# Editing a minibinder against a DUF306 protein

An arginine stood at the start of a strand in the binding site, offering a partner both a long, positively charged side chain and a stretch of backbone. It belonged to the target, a DUF306 domain-containing protein from Alphaproteobacteria.

Target sequence: MKSIFFLLIFFTFSLNAKELTFKSTGKLIRNEVTEFPDGGKFISFKHEGGFETNIGKYGRYQCNGSILYNKQSALENMFFACRNIDQNGDIFISMGKRKKGSDLDRAVGQTNIIDAEGFWKNYIGYKCTYSVVYVEEIVFSPVKCKN

Starting minibinder, 82 residues: MKISKAEHVEIFEALNDEQYDKVNDALDAVEDDPEALEIFEDGNGDFFFAKLRDGLYLKVSADGTSATLVSEEEKEAALAAR

Predicted complex (target, then binder):
């Protein structure tokens, strides 16, 4: 009976060892711009590429989103969703947003897994934190997710 | 010195579990309770700086949705620019 208390303490430490991490490599394939007379603009954008995880899952992703720049060329709002499909055909959907003051390509942001099927159903509600860098149109993004 | 775009991604990827948890805590706390952060405002209240480790900070917008990893020098330059 004394061993159960010891197991509970050990199990508590194990909960932080199983983070989902992945790296995405993709391409900004289209920006469609609506320019405002005052100098602001609205951009509709699309990324697509591949992802690899620490849990033996890999696949392709496609993101669609929008960016609003104010007349000082500062990011005012960004909102996007990504559809991720793994090697077994199982899908998860991530959504994220960023607001004023962030650089497009030197940023830490957050997404949530908001819907999924198959294997990924257990990951609905996970919060993911990502960073991003561009080399021309190619985007690299490490991601760490936790529940 | 200023963290470059390439260094930014590399530093993010190399964060250990404690530093990563501080990133999440900083982003969550700004949404829920911005005064709970161990932070240094930019003097105008536009940004907060959460310390991740010696020499490394997360610069977070007041609304918690924008963040950048910054060096001690970048933090101090931002605070001095008032």
């Amino acid at each position: 009976m004394k061993s159960i208390f010891f197991l509970l303490i050990f199990f508590t430490f194990s909960l932080n060892a199983k983070e989902l991490t992945f790296k995405s490599t993709g391409k900004l394939i289209r920006n469609e711009v609506t320019e405002f007379p005052d100098g602001g603009k609205f951009i509709s954008f699309k990324h697509e590429g591949g992802f690899e995880t620490n849990i033996g899952k890999y696949g392709r992703y496609q993101c669609n989103g929008s960016i609003l720049y104010n007349k000082q060329s500062a990011l005012e709002n960004m909102f996007f969703a990504c559809r991720n499909i793994d090697q077994n055909g199982d899908i998860f959907i991530s959504m994220g947003k960023r607001k004023k003051g962030s650089d497009l390509d030197r940023a830490v942001g957050q997404t949530n897994i908001i819907d999924a099927e198959g294997f990924w159903k257990n990951y609905i509600g996970y919060k993911c934190t990502y960073s991003v860098v561009y080399v021309e149109e190619i985007v690299f993004s490490p991601v760490k997710c936790k529940n | 010195m200023k963290i470059s775009k390439a260094e930014h991604v590399e530093i993010f990827e190399a964060l250990n579990d404690e530093q990563y948890d501080k990133v999440n805590d900083a982003l969550d706390a700004v949404e829920d309770d911005p005064e709970a952060l161990e932070i240094f405002e930019d003097g105008n209240g536009d940004f907060f700086f959460a310390k991740l480790r010696d020499g490394l900070y997360l610069k977070v917008s007041a609304d918690g949705t924008s963040a950048t990893l910054v060096s001690e020098e970048e933090k101090e330059a931002a605070l001095a620019a008032r």

Every structure and binding outcome here was computed, not measured in an experiment.

The arginine was target R106. The binder's fourth strand ran beside it, while the binder's first two helices lay across the neighbouring target strands. Each candidate carried one edit and was compared with the parent sequence, meaning the best design up to that point.

## Along the target strand from R106 to Q110

Predicted binding worsened with L27→G. The leucine, in the binder's second helix, had rested against target Q110, whereas glycine made no lasting contact. Binder E13 also stopped packing against target K23. Removing the side chain probably left a gap, and glycine may have loosened the helix as well. Leucine stayed.

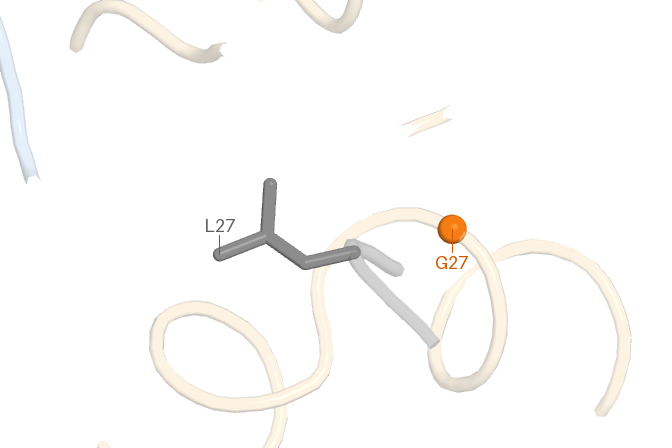
L27→G is shown with the old binder laid onto the new pose, the old side chain gray and the new residue orange; target residues, blue in other close-ups, were too distant to draw. Throughout, dashed lines are the polar contacts of just the one model drawn; the text follows the consensus of the predictions, so the two can differ.

Carrying E74→Y, the binder was expected to attach less firmly. The glutamate, in the third helix, had formed a salt bridge with target R106. Tyrosine found no stable partner, and binder T68 lost its packing against the same arginine. New contacts from binder K2 to target D103, and from binder K5 to target V133 and Y134, apparently did not make up for the missing charge pair. The edit was dropped.

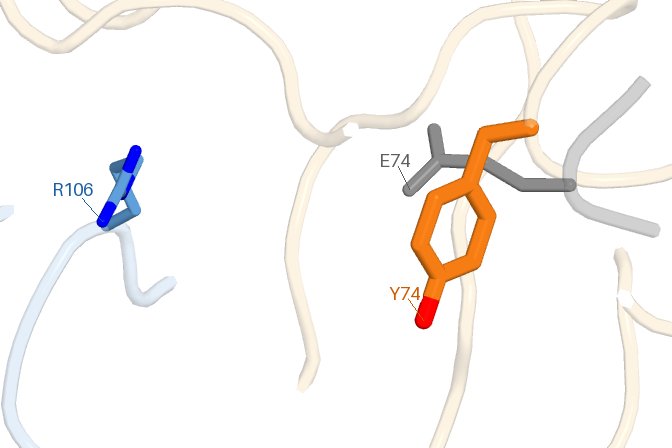
E74→Y is shown with target R106.

With S66→A, the binder likely ranked alongside the parent sequence in predicted binding. This loop serine had hydrogen-bonded to the backbone of target K99 and touched target S102, while alanine lay against target G101 instead. The hydroxyl therefore seemed dispensable, perhaps because a hydrogen bond at a protein's surface competes with water. With nothing gained, serine remained.

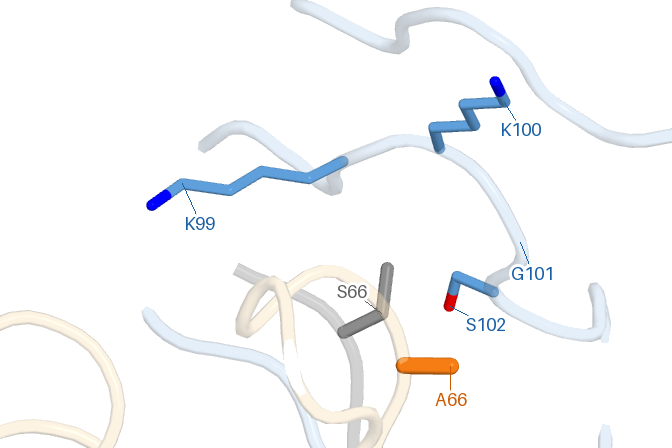
S66→A is shown with target K99, K100, G101 and S102.

When introduced into the first helix, H8→Y had no clear effect on modelled binding. Histidine had packed against target R106 and A107 and hydrogen-bonded to target S131. Tyrosine kept the R106 packing, bonded to that residue's backbone and reached target V133.

Elsewhere, binder K5 and N24 gained contacts, while binder E13 and T68 lost packing and the salt bridge from binder E74 to target R106 disappeared. Gains and losses plausibly cancelled, and the edit was not kept.

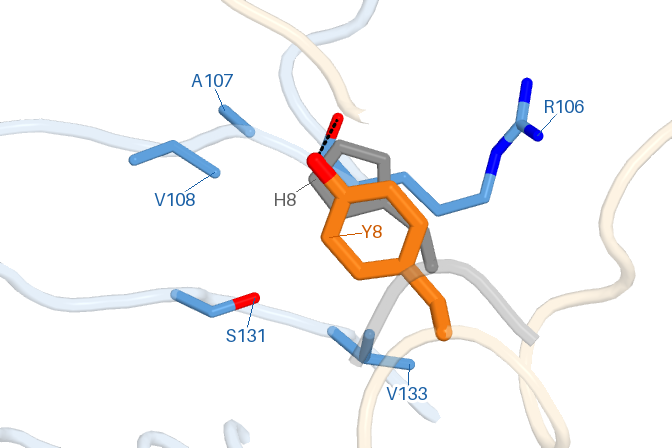
H8→Y is shown with target R106, A107, V108, S131 and V133.

For the I3→R candidate, binding was expected to decrease relative to the parent sequence. The isoleucine, in the binder's N-terminal loop, had made a backbone hydrogen bond to target R106. Arginine only grazed that residue, and binder H8 lost contact with target A107, although binder K5 and N24 gained contacts. A backbone bond can depend on the side chain that positions it, and here a positive charge near R106 may have displaced the loop. Isoleucine was retained.

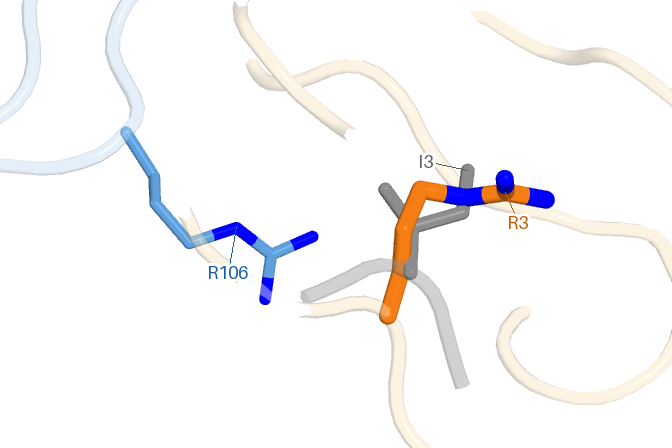
I3→R is shown with target R106, the old binder laid onto the new pose.

## The sheet face around target V108 and T129

Predicted binding held with L27→F. Like leucine, phenylalanine met target Q110, and it also extended to target V108. Binder F47 came into contact with target G101 as well. The added contacts did not explain the level result, though a rigid ring might have gained surface at some cost in fit. The parent sequence was unchanged.

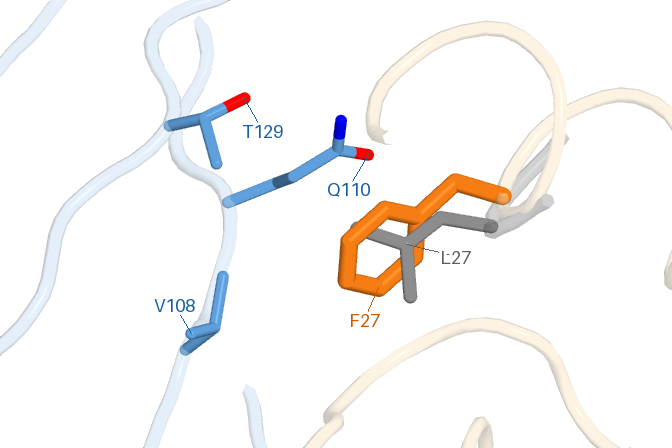
L27→F is shown with target V108, Q110 and T129.

Carrying F12→N, the binder was predicted to attach far less firmly. From the first helix, phenylalanine had covered a patch formed by target V108, T129, Y130, S131 and P142. With asparagine, the binder could not be placed reliably, so no new contacts could be assigned. A small polar amide presumably could not replace the broad nonpolar surface of the ring. The candidate was discarded.

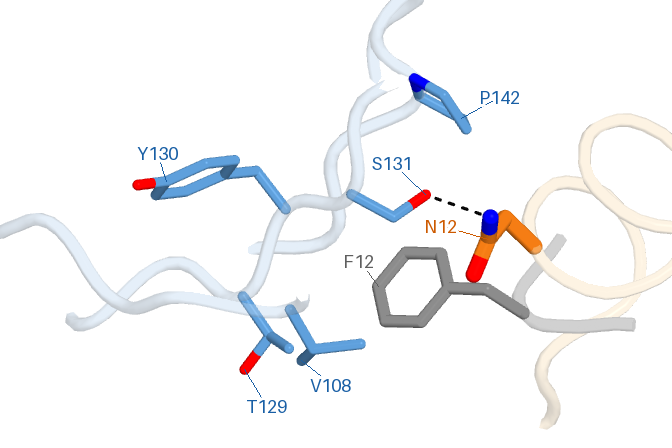
F12→N is shown with target V108, T129, Y130, S131 and P142.

With Y20→M, the binder ranked above the parent sequence in computed binding. The tyrosine, in the second helix, had leaned on target T129 and K144 and hydrogen-bonded to the K144 backbone. Methionine gave up that bond but kept both packing partners, and binder F12 now reached target K144 too.

Lysine has a long hydrocarbon stem beneath its charge, and threonine has a methyl group. A flexible nonpolar side chain may have fitted these surfaces well enough to outweigh the lost bond. This candidate became the parent sequence.

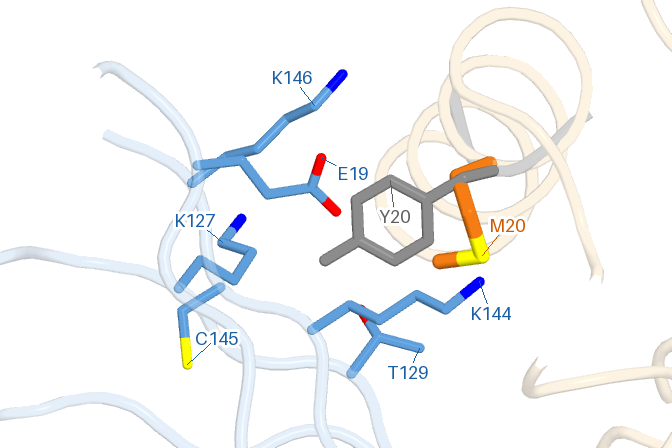
Y20→M is shown with target E19, K127, T129, K144, C145 and K146.

## Around the positive charges of target R106 and K127

When introduced into the new parent sequence, E74→K severely impaired predicted binding. The salt bridge to target R106 vanished, and lysine made no persistent contact in its place. Binder L69 lost a backbone hydrogen bond that it made to R106 in this parent, and binder E13 no longer packed against target K23. Binder V9 did gain a contact with target V132. The charge reversal probably replaced attraction with repulsion, and it was not carried forward.

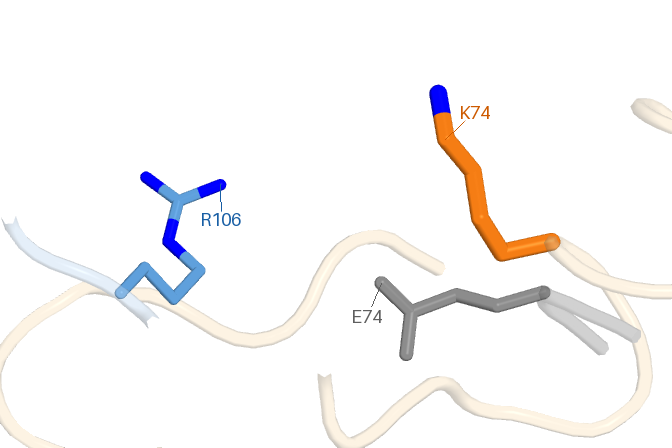
E74→K is shown with target R106.

For the I3→K candidate, binding was expected to fall sharply. The backbone hydrogen bond to target R106 was lost, and lysine did not settle against the target at all. Packing also lapsed between binder H8 and target A107, and between binder E13 and target K23.

Binder K2 no longer sat near the like charge of R106, and binder N24 gained a hydrogen bond to target Q110, yet the candidate was rejected. Together with the arginine result, this suggested that the loop tolerated positive charge poorly at position 3, needed isoleucine's nonpolar shape, or both.

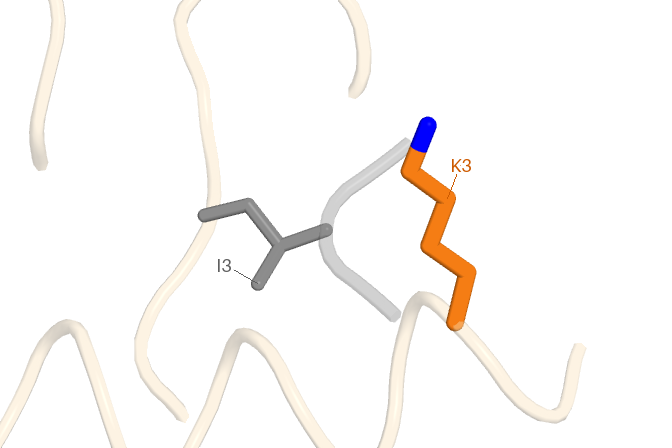
I3→K is shown with the old binder laid onto the new pose and no target residue near enough to draw.

Modelled binding worsened with E74→R. Arginine, like lysine, gave up the salt bridge to target R106 without finding another partner. The binder again lost the L69 backbone bond and the E13 packing. Because neutral tyrosine had also done harm, the simplest inference across these edits was that the negative charge itself was useful. Glutamate stayed.

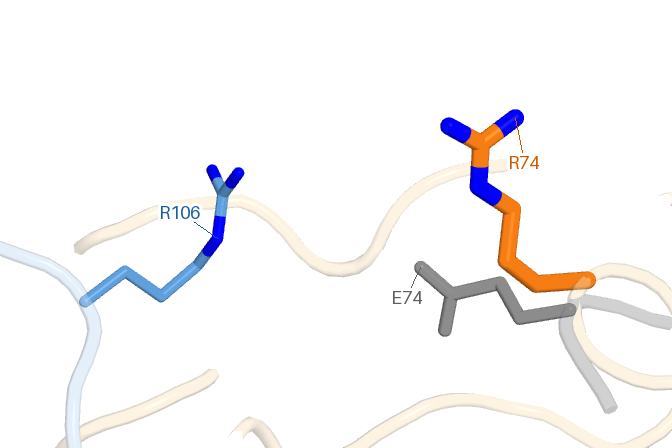
E74→R is shown with target R106.

Carrying D28→V, the binder was expected to hold the target less firmly. The aspartate, in the second helix, had formed a salt bridge with target K127. Valine engaged nothing consistently, and the backbone bond from binder L69 to target R106 was lost too. The missing charge pair was the likely cause, since a short nonpolar side chain offers nothing to a lysine's charged tip. The edit was set aside.

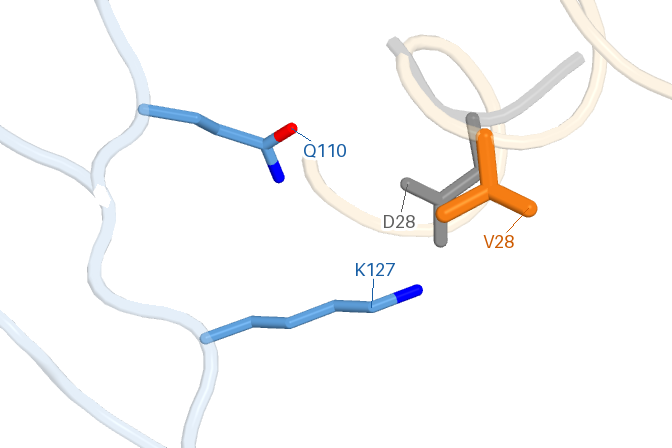
D28→V is shown with target Q110 and K127.

With L69→V, the binder ranked far below the parent sequence in predicted binding. This leucine, in the fourth strand, had touched target V108 in the starting design and made a backbone hydrogen bond to target R106 in the current parent. The valine candidate yielded no trustworthy arrangement of the complex.

Valine generally suits strands and offers the same backbone groups, so the contacts alone did not explain so large a loss. Its shorter, β-branched side chain may have disturbed the packing that positioned the strand. Leucine was kept.

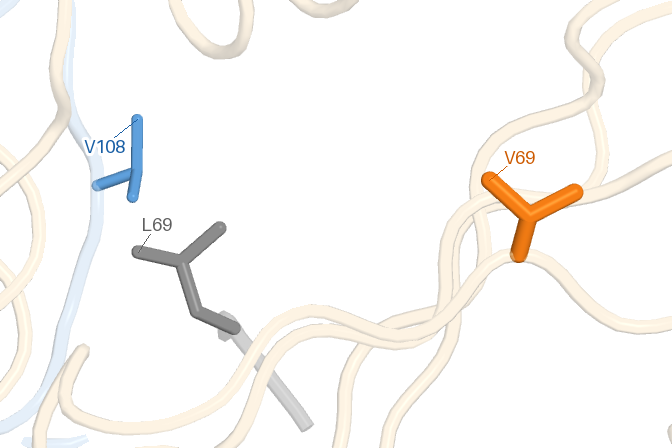
L69→V is shown with target V108, the variant laid onto the earlier design's pose.

## From target Q110 back to the loop at G101

When introduced into the second helix, L27→M improved predicted binding. Where leucine had met only target Q110, methionine lay along target V108, G109 and Q110. Binder D63 gained packing against target K99, while binder L58 lost its contact with target V108.

Glycine at this position had removed packing and done harm, while phenylalanine had reached V108 without benefit. Reach alone therefore seemed insufficient, and methionine's unbranched, flexible chain probably followed the strand's surface more comfortably. The edit joined Y20→M in the parent sequence.

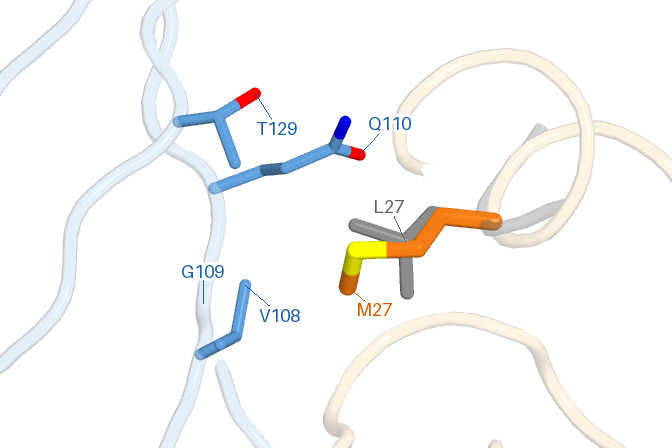
L27→M is shown with target V108, G109, Q110 and T129.

For the S61→F candidate, binding was expected to increase relative to the parent sequence. The serine, in the binder's third strand, had only brushed target K100. Phenylalanine settled against G101 and S102 in the same target loop, and binder K5 gained packing against target V133. Glycine leaves its backbone exposed, so the ring may have found a flat surface that serine was too small to cover. This edit was also carried forward.

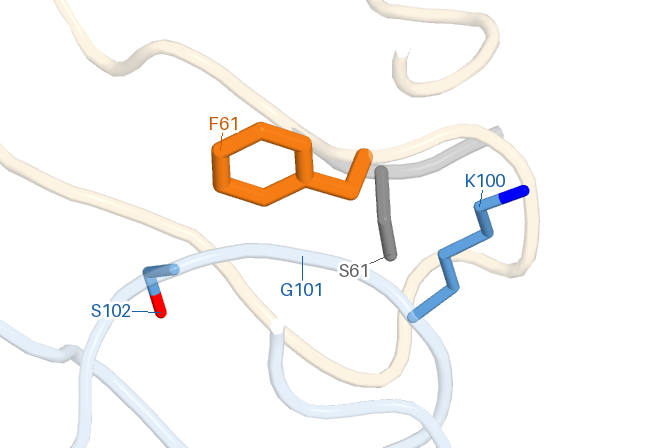
S61→F is shown with target K100, G101 and S102.

Computed binding held with S66→I. In this parent sequence the serine rested against target R98, and isoleucine kept that contact while adding target A107. As with alanine earlier, the contacts shifted without a clear change in outcome, which suggested a tolerant position. Serine was left in place.

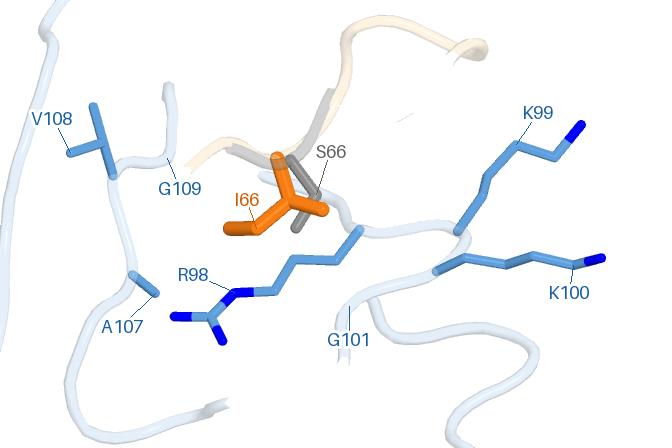
S66→I is shown with target R98 through G101 and A107 through G109.

## The assembled interface

The best design overall carried Y20→M/L27→M/S61→F and was predicted to bind far better than the starting design. Each of these edits had ranked above its own parent sequence when added singly.

Final sequence: MKISKAEHVEIFEALNDEQMDKVNDAMDAVEDDPEALEIFEDGNGDFFFAKLRDGLYLKVFADGTSATLVSEEEKEAALAAR

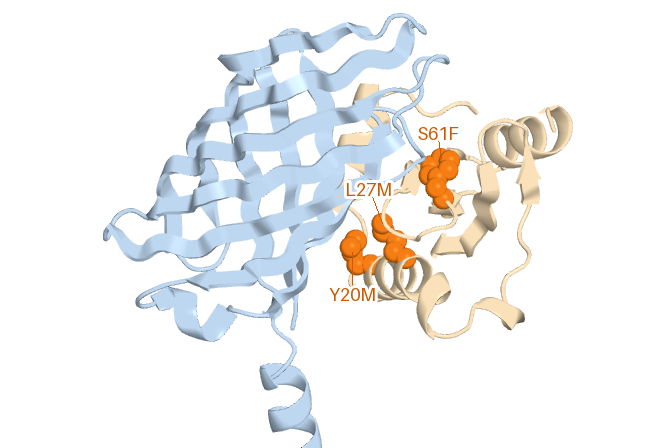
The whole final complex is shown with the target pale blue, the binder pale orange and the side chains that differ from the start as orange spheres.

## What the target wanted from a binder

The predictions favored nonpolar packing across the target's strands. Binder F12 supplied a large aromatic ring over the patch around target V108, T129 and P142. Flexible methionines were preferred at binder position 20, against target T129 and K144, and at position 27, against target V108 and Q110. A phenylalanine at binder position 61 extended the packing to target G101 and S102.

They also favored acidic side chains opposite the target's positive charges, with binder E74 facing R106 and binder D28 facing K127. Backbone hydrogen bonds tied binder I3, T68 and L69 to target R106, and binder A67 to target V108. Isoleucine at position 3 and leucine at position 69 outperformed the replacements tried, even though their final contacts ran through the backbone. Binder positions 8 and 66 accepted the alternatives tested without clear gain.

The changes to avoid in the binder, according to the predictions, were a positive charge at position 3 or 74, loss of the acid at 28 or 74, a small polar residue at 12, glycine at 27 and valine at 69.